Student: The target is a tail assembly chaperone from an unclassified Caudoviricetes virus, possibly just one domain of it: MDDNVTQFRDTNVNRYGQDRPAAIPDFPVQIGDSPVVNVHEPDAGTVMDIEEATTTRAVLQLFFGDDYADIEEHLNSLHPTVLVDLAGDLSRHFKLNATQTRVNRAERRRQQRAR

The starting binder is an antibody Fv: VH: EVKLEESGGGLVQPGGSMKLSCAASGFTFRLHKMDWVRQSPEKGLEWVAEIRRSSGKIAIHYAESVKGRFTVSRDDSKSSVYLQMNSLRAEDTGIYYCSGHWFAYWGQGTLVTVSA VL: QVVLTQSPGIMSASPGEKVTITCSASSSVRDVYWFQQKPGTSPKLWIYSTNILASGVPARFRGSGSGTSYSLTISRMEAEDAATYYCQQKSNGIRTFGGGTKLEIK

In silico complex, binder last:
Amino acid sequence: MDDNVTQFRDTNVNRYGQDRPAAIPDFPVQIGDSPVVNVHEPDAGTVMDIEEATTTRAVLQLFFGDDYADIEEHLNSLHPTVLVDLAGDLSRHFKLNATQTRVNRAERRRQQRAR
Amino acid sequence: EVKLEESGGGLVQPGGSMKLSCAASGFTFRLHKMDWVRQSPEKGLEWVAEIRRSSGKIAIHYAESVKGRFTVSRDDSKSSVYLQMNSLRAEDTGIYYCSGHWFAYWGQGTLVTVSA
Amino acid sequence: QVVLTQSPGIMSASPGEKVTITCSASSSVRDVYWFQQKPGTSPKLWIYSTNILASGVPARFRGSGSGTSYSLTISRMEAEDAATYYCQQKSNGIRTFGGGTKLEIK
Repeated sequence: MDDNVTQFRDTNVNRYGQDRPAAIPDFPVQIGDSPVVNVHEPDAGTVMDIEEATTTRAVLQLFFGDDYADIEEHLNSLHPTVLVDLAGDLSRHFKLNATQTRVNRAERRRQQRAR
Repeated sequence: EVKLEESGGGLVQPGGSMKLSCAASGFTFRLHKMDWVRQSPEKGLEWVAEIRRSSGKIAIHYAESVKGRFTVSRDDSKSSVYLQMNSLRAEDTGIYYCSGHWFAYWGQGTLVTVSA
Repeated sequence: QVVLTQSPGIMSASPGEKVTITCSASSSVRDVYWFQQKPGTSPKLWIYSTNILASGVPARFRGSGSGTSYSLTISRMEAEDAATYYCQQKSNGIRTFGGGTKLEIK
């Protein structure tokens, strides 16, 4: 009959991080005559920080990381709607729908008030 | 046309001081990051320092090997960047390049020789 | 600070051969830049942000990698590609270069 090995499968443990999903490609950005910087797919910690961010600047700082300094002065000279468009494009590219929705909703309210 | 031209190199004794200059033209100097990079046969390319604007102020970083001995500065009205080198050592010998716009632009270099 | 180790230090390739030069980082970095330098001249930015060719760089060049492992590839070696190639990274505002790879034509 069956051997005397008491073995239960460890099937009640929900395990994560064993396999990686396919990476989303980098998003290259240039602002005016700035250098081109690649924005890499954010890790989960960065995504959570983006979801908590309350300003477009904070969102962009989180996407660009250490590269933010390379484009900061060029960004500061832009029309404000370009900043919102950039944050939206990044969120859409990296499939951060909840974050994209909040950023887009907030900017639409600002634009409606300015009319 | 972008041009970067270094000057001020030469022979100096260990413990001595020297100031390098880099004159720039052909781009919006104020907005661009400027770097000093040196090269020697023994160490190859070695980044020395950067100077740029951040939040309307001057931001500076140094390689650990030169921190406390070298000072980088810029004069936007003259489109120039400077490297003050103090307490020079034999290991500081090399060709010093001025580089701009995140390494897209390079000067021809100026030779610094630190020798007794 | 991050140490970049390039491999090989020196190599030769015949015209038309595929060339791969590697750059290994002592800890994870966000991106690498590549520079080409010919004797008696200043370095030239060749590839930036890991995989974007600088202006005027031939399409036979490709940059790739992530984390601690990066490479520069030439799909078909040309005589004009003989040069020394350096990788560079930035971490916390501090930049470091690799030791260089001298690529010669056979």

Where do they meet?

Tutor: The site spans the target's strand and loop residues from Pro28 to His40 and an acidic helix-and-loop stretch from Phe63 to His74. HC and LC denote the binder's heavy and light chains, each numbered sequentially. All structures, and all verdicts on binding, are computed rather than measured. The baseline is the best design so far.

Student: The first round pairs HC p.Arg52Trp and HC p.Gly56Gln in CDR-H2. Arg52 grazes target Ala69, and Gly56 grazes target Glu73. True or false: predicted binding falls below the baseline's.

Tutor: True, it is predicted to bind less well. No reliable pose emerges. Added bulk may crowd the loop, but neither mutation can be singled out.

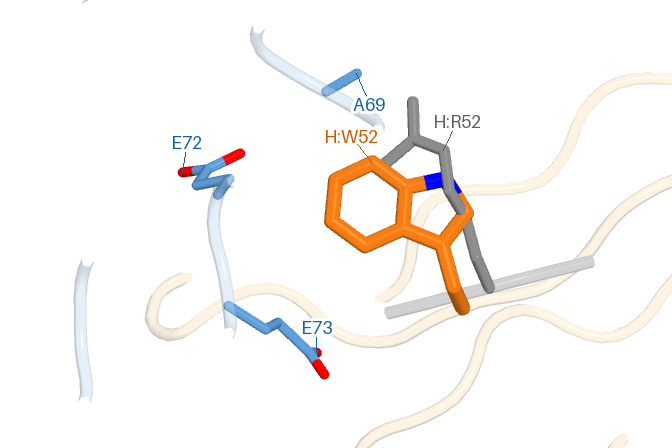
HC p.Arg52Trp near target Ala69, Glu72 and Glu73, with the old side chain gray, the new one orange and target residues blue. The close-ups each come from a single predicted structure, whose polar contacts are dashed; a bond that most other predictions lack is treated as absent in the text.

Student: HC Ser55 hydrogen-bonds to target Glu72, with backbone bonds to Glu72 and Glu73. Does HC p.Ser55Asp give better predicted affinity?

Tutor: No, about equal, so serine stays. Aspartate keeps the backbone bonds but puts negative charge beside Glu72. The side chain seems to matter little here.

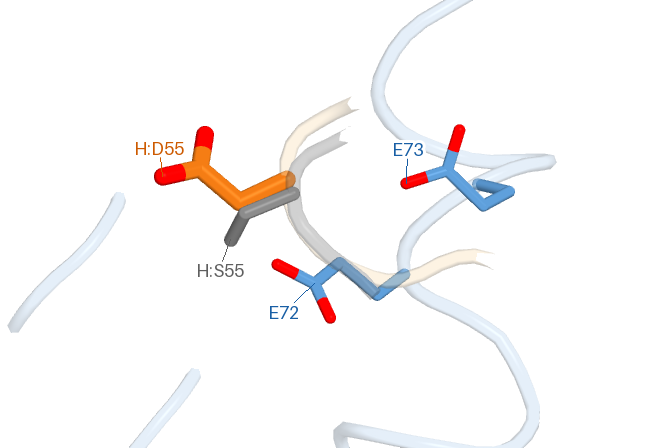
HC p.Ser55Asp with target Glu72 and Glu73.

Student: HC Arg53 rests against target Glu73, while LC Ser91 in CDR-L3 has no stable contact. Should I prioritize HC p.Arg53Tyr with LC p.Ser91Val?

Tutor: Yes, predicted binding rises, and both join the baseline. Tyr53 also rests against Glu73, and Val91 just brushes target Asp66. These contacts neither explain the gain nor show which mutation supplies it.

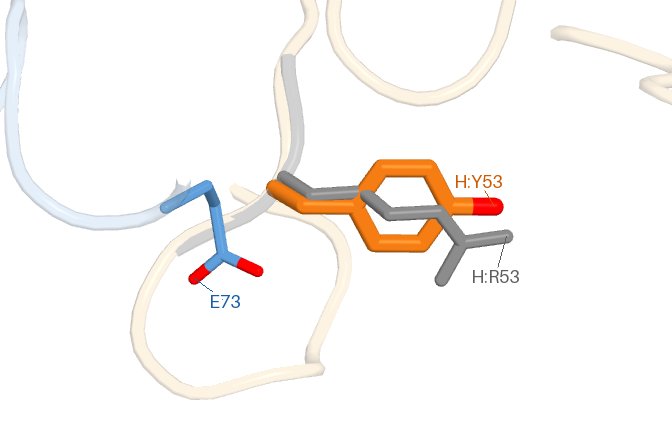
HC p.Arg53Tyr with target Glu73.

Student: In CDR-H3, HC Trp102 lies against target Pro35 and Asp70 and hydrogen-bonds to Asp70. True or false: HC p.Trp102Phe weakens predicted binding.

Tutor: True, modelled binding is weaker. Phenylalanine touches the same residues but lacks the indole NH that bonds to Asp70, and HC Gly56 loses a backbone bond to target Glu73. Tryptophan's size and donor may both help.

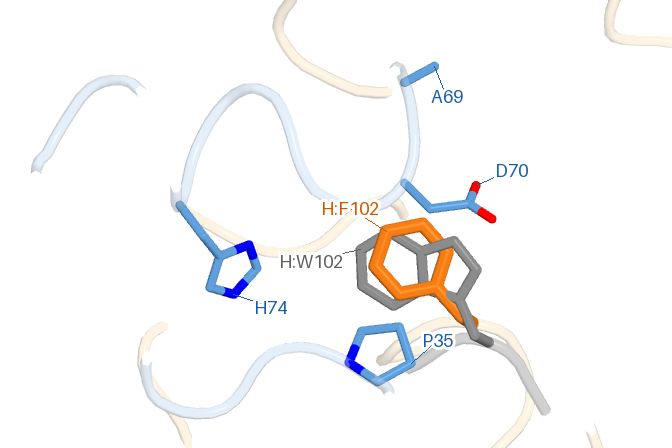
HC p.Trp102Phe with target Pro35, Ala69, Asp70 and His74.

Student: With those Trp102 contacts in place and HC Tyr53 against target Glu73, does HC p.Tyr53Ile plus HC p.Trp102Thr improve predicted affinity?

Tutor: No, it is poorer. Both replacements keep their partners, and threonine even bonds to Asp70. Elsewhere, HC Lys33 gains a salt bridge to Asp70, but LC Ser49 loses its bonds to target Val36 and Asn38. Smaller side chains may reseat the binder, though either mutation could be responsible.

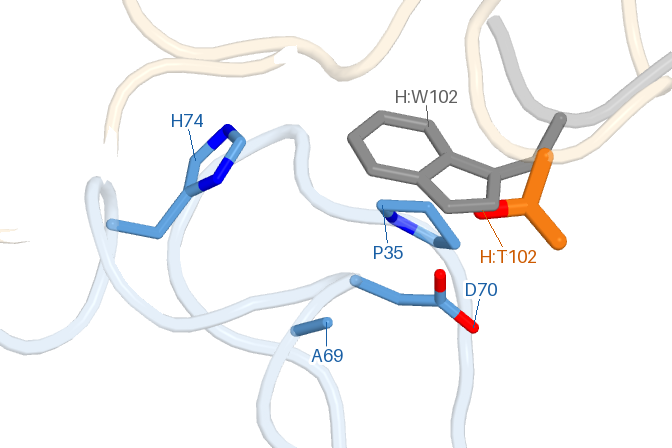
HC p.Trp102Thr with target Pro35, Ala69, Asp70 and His74.

Student: LC Arg30 in CDR-L1 forms a salt bridge with target Asp67, leans on His40, and hydrogen-bonds with His40 and the backbone of Phe63 and Phe64. Should I prioritize LC p.Arg30Asp?

Tutor: No, predicted binding falls steeply, and the pose becomes uncertain. Aspartate is short, cannot donate those side-chain bonds, and would probably repel Asp67.

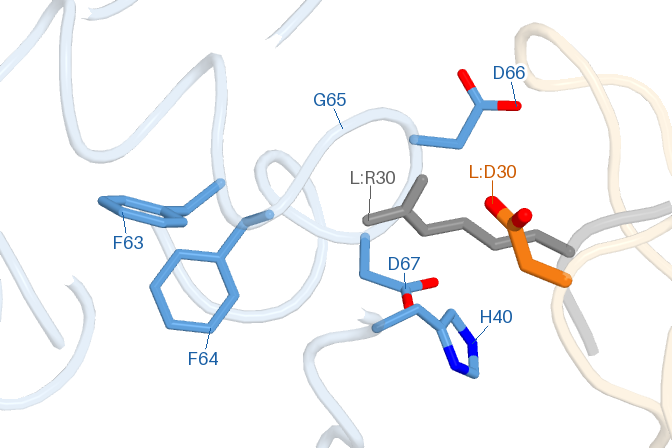
LC p.Arg30Asp with target His40 and Phe63 through Asp67.

Student: LC Arg95 in CDR-L3 only skims target Asp70. True or false: with LC p.Arg95Gly, the binder is expected to bind less well.

Tutor: True, expected binding drops. Glycine makes no lasting contact, and LC Lys90 loses its links to target Asp66 and Asp67. Arg95 may support the loop or supply useful charge near these acids.

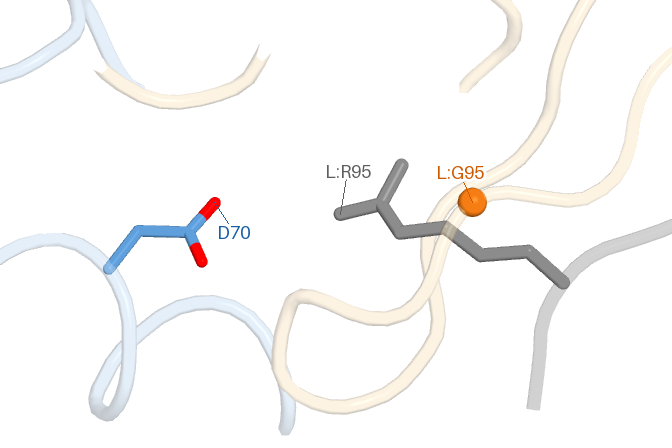
LC p.Arg95Gly with target Asp70.

Student: LC Ile52 in CDR-L2 sits against target Val36. Does LC p.Ile52Arg give better computed affinity?

Tutor: No, about equal, so isoleucine stays. Arginine reaches target Pro28 and Asn38 but leaves Val36, and LC Ser49 loses its bond to Val36. Gains and losses may cancel.

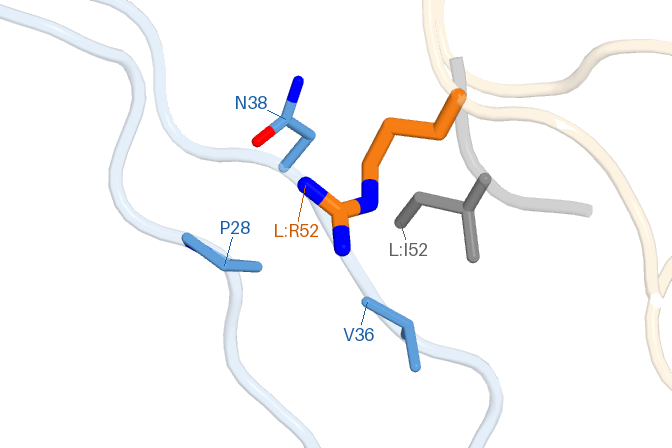
LC p.Ile52Arg with target Pro28, Val36 and Asn38.

Student: That LC Ser49 bonds to the backbone of target Val36, touches Asn38 and bonds to it through its own backbone. Should I prioritize LC p.Ser49Lys?

Tutor: No, predicted binding falls sharply, with no dependable pose. Serine fits close against the target strand, where a long lysine probably has no room.

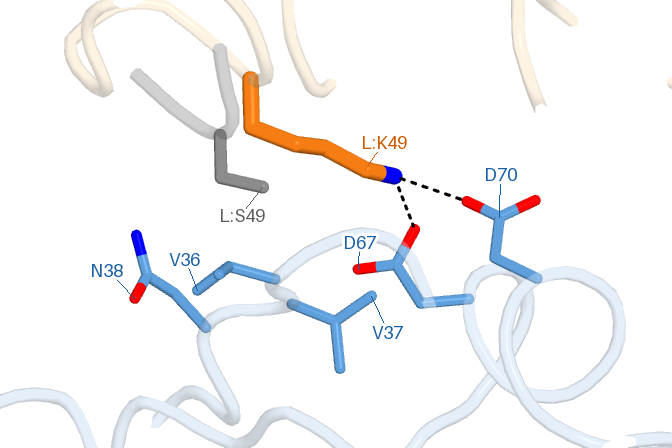
LC p.Ser49Lys with target Val36, Val37, Asn38, Asp67 and Asp70.

Student: Back to LC Ile52, against target Val36. True or false: LC p.Ile52Trp lowers predicted binding.

Tutor: False; it is predicted to bind better and becomes the baseline. Tryptophan keeps Val36, adds target Pro28 and hydrogen-bonds to Asn38. Its broad ring apparently covers both nonpolar residues, where isoleucine and arginine each cover only part of the patch.

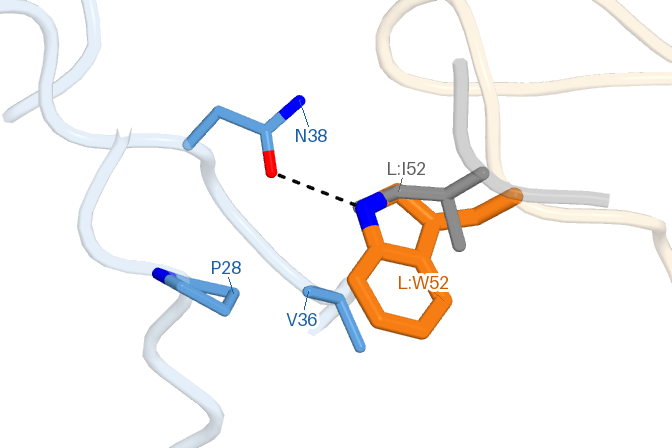
LC p.Ile52Trp with target Pro28, Val36 and Asn38.

Student: LC Lys90 in CDR-L3 touches target Asp66, bonds to its backbone and forms a salt bridge with Asp70. Does LC p.Lys90His improve predicted affinity?

Tutor: No, it is poorer. Histidine trades those contacts for a hydrogen bond to target Asp67. Shorter and mostly neutral, it likely suits this acidic cluster less well.

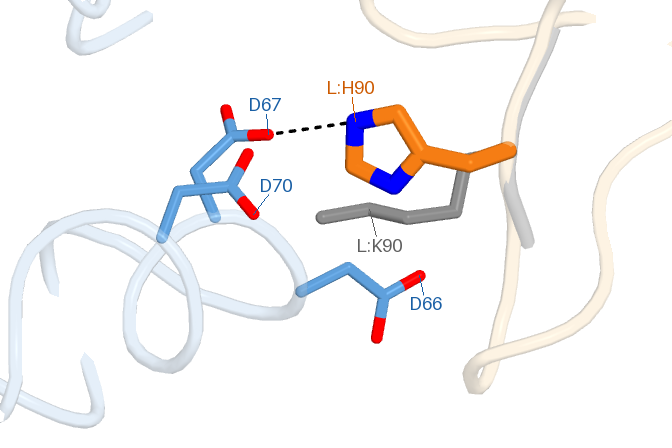
LC p.Lys90His with target Asp66, Asp67 and Asp70.

Student: HC Ser55 still bonds to target Glu72 and Glu73. Should I prioritize HC p.Ser55Thr?

Tutor: No particular reason; predicted binding is essentially unchanged, and serine stays. Threonine retains only the backbone bond to Glu73, while LC Arg95 gains a salt bridge to target Asp70. As with aspartate, the position looks tolerant.

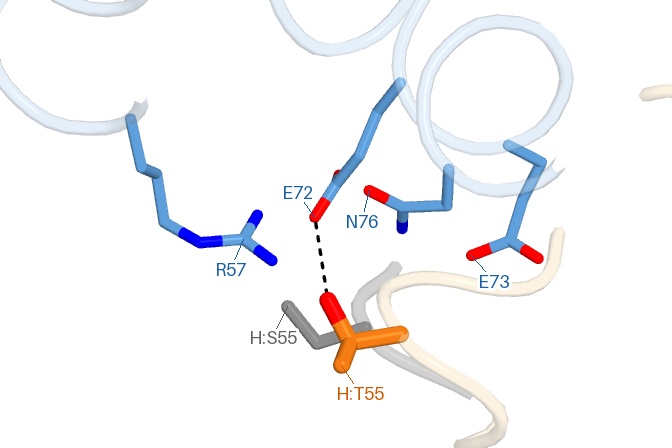
HC p.Ser55Thr with target Arg57, Glu72, Glu73 and Asn76.

Student: HC His101 in CDR-H3 presses on target Asp33 and bonds to its backbone. True or false: HC p.His101Gly weakens modelled binding.

Tutor: True, modelled binding declines. Glycine has no side chain to reach that target loop, and a new contact between HC Leu31 and target Glu73 apparently cannot compensate.

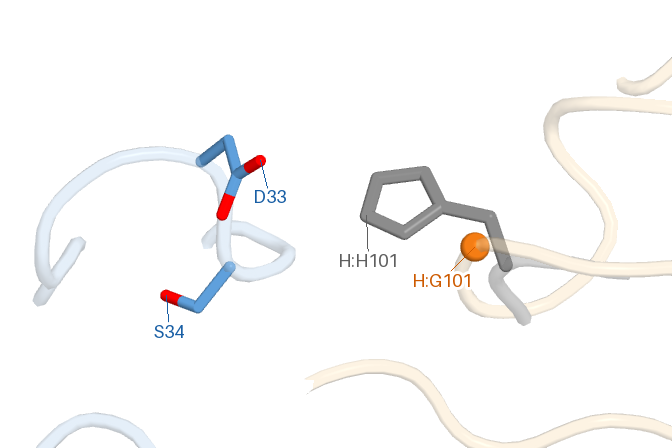
HC p.His101Gly with target Asp33 and Ser34.

Student: HC Arg52 now lies against target Ala69, and LC Trp52 engages Pro28, Val36 and Asn38. Does HC p.Arg52Leu with LC p.Trp52Tyr give better predicted affinity?

Tutor: No, poorer. Leucine keeps Ala69, but tyrosine keeps only Val36. HC Trp102 also loses its bond to target Asp70, and HC Glu50 comes close to that like charge. The smaller ring, the lost positive charge or both could be the cause.

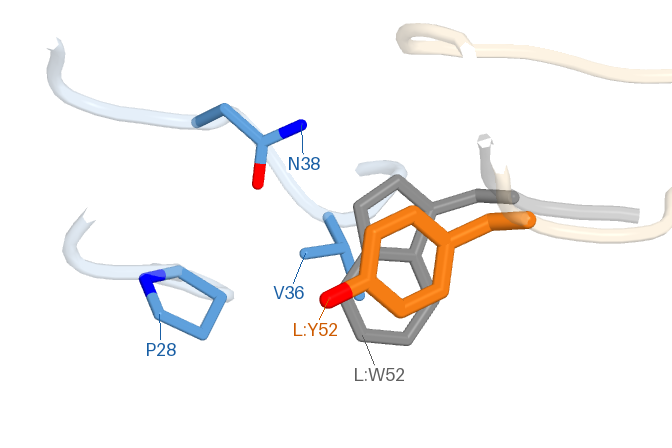
LC p.Trp52Tyr with target Pro28, Val36 and Asn38.

Student: LC Tyr48, a framework residue, rests on target Pro35 and Val36. Should I prioritize LC p.Tyr48Asn?

Tutor: Yes, predicted binding rises, making this the new baseline. Asparagine gives up the packing and hydrogen-bonds to the Val36 backbone, although LC Lys90 loses its bond to target Asp66. A compact donor seems to suit this exposed backbone better than a ring.

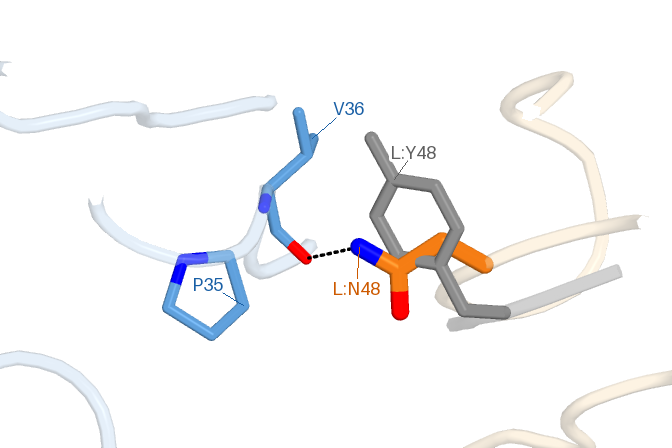
LC p.Tyr48Asn with target Pro35 and Val36.

Student: LC Asp31 in CDR-L1 hydrogen-bonds to target Asn38 and His40 but sits near the like-charged Asp67. True or false: LC p.Asp31His lowers predicted binding.

Tutor: True, it is predicted to bind far less well. Yet histidine touches Asn38 and His40 and bonds to His40, Asp67 and the Asn38 backbone. LC Arg30 no longer leans on His40, and LC Trp52 loses its bond to Asn38, so the ring may displace its neighbors. The contacts hardly explain so large a drop.

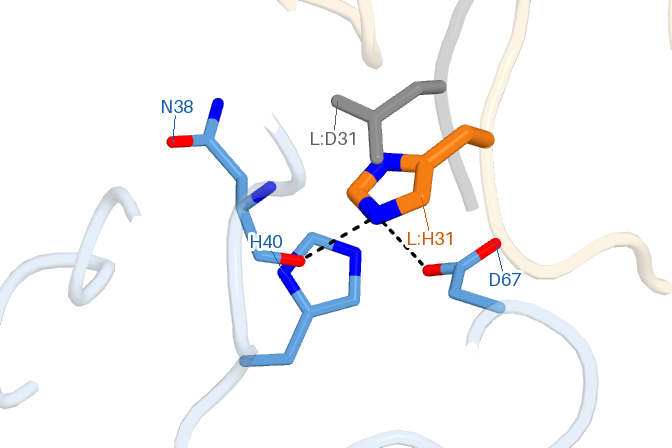
LC p.Asp31His with target Asn38, His40 and Asp67.

Student: LC Asn48 bonds to the backbone of target Val36. Does LC p.Asn48Phe give better predicted affinity?

Tutor: No, poorer. Phenylalanine rests on Val36 without that bond, though LC Lys90 regains its bond to target Asp66. Together with tyrosine, this suggests that backbone bonding outweighs aromatic packing here.

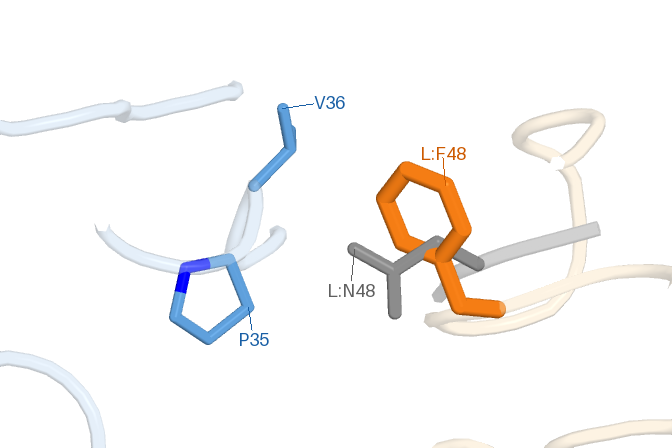
LC p.Asn48Phe with target Pro35 and Val36.

Student: Which design is best overall?

Tutor: The one carrying HC p.Arg53Tyr, LC p.Ser91Val, LC p.Ile52Trp and LC p.Tyr48Asn. It has a confidently modelled interface and is predicted to bind far better than the start: VH: EVKLEESGGGLVQPGGSMKLSCAASGFTFRLHKMDWVRQSPEKGLEWVAEIRYSSGKIAIHYAESVKGRFTVSRDDSKSSVYLQMNSLRAEDTGIYYCSGHWFAYWGQGTLVTVSA VL: QVVLTQSPGIMSASPGEKVTITCSASSSVRDVYWFQQKPGTSPKLWINSTNWLASGVPARFRGSGSGTSYSLTISRMEAEDAATYYCQQKVNGIRTFGGGTKLEIK

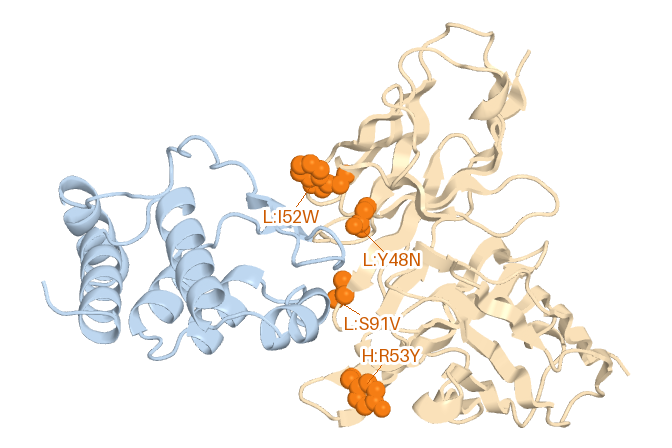
The final complex, with the target pale blue, the binder pale orange and side chains that differ from the start as orange spheres.

Student: What does this target want from a binder?

Tutor: Along the target strand, the predictions favor a broad ring with a donor, LC Trp52, over Pro28, Val36 and Asn38, and small polar residues, LC Asn48 and Ser49, against the backbone. LC Asp31 suits Asn38 and His40 despite the nearby acid. Facing target Asp67 and Asp70, they favor long, positive side chains: LC Arg30, Lys90 and Arg95. HC Trp102 supplies packing and a donor at Pro35 and Asp70, while HC His101 holds the Asp33 loop.

HC position 55 tolerates serine, threonine or aspartate. HC Tyr53 and LC Val91 are supported only as a pair, and both pairs that replace HC Arg52 fare worse. Above all, the predictions argue against an acid at LC 30, lysine at LC 49 and histidine at LC 31. They also disfavor phenylalanine or tyrosine at LC 48, and shrinking LC Lys90, LC Arg95, HC His101 or HC Trp102.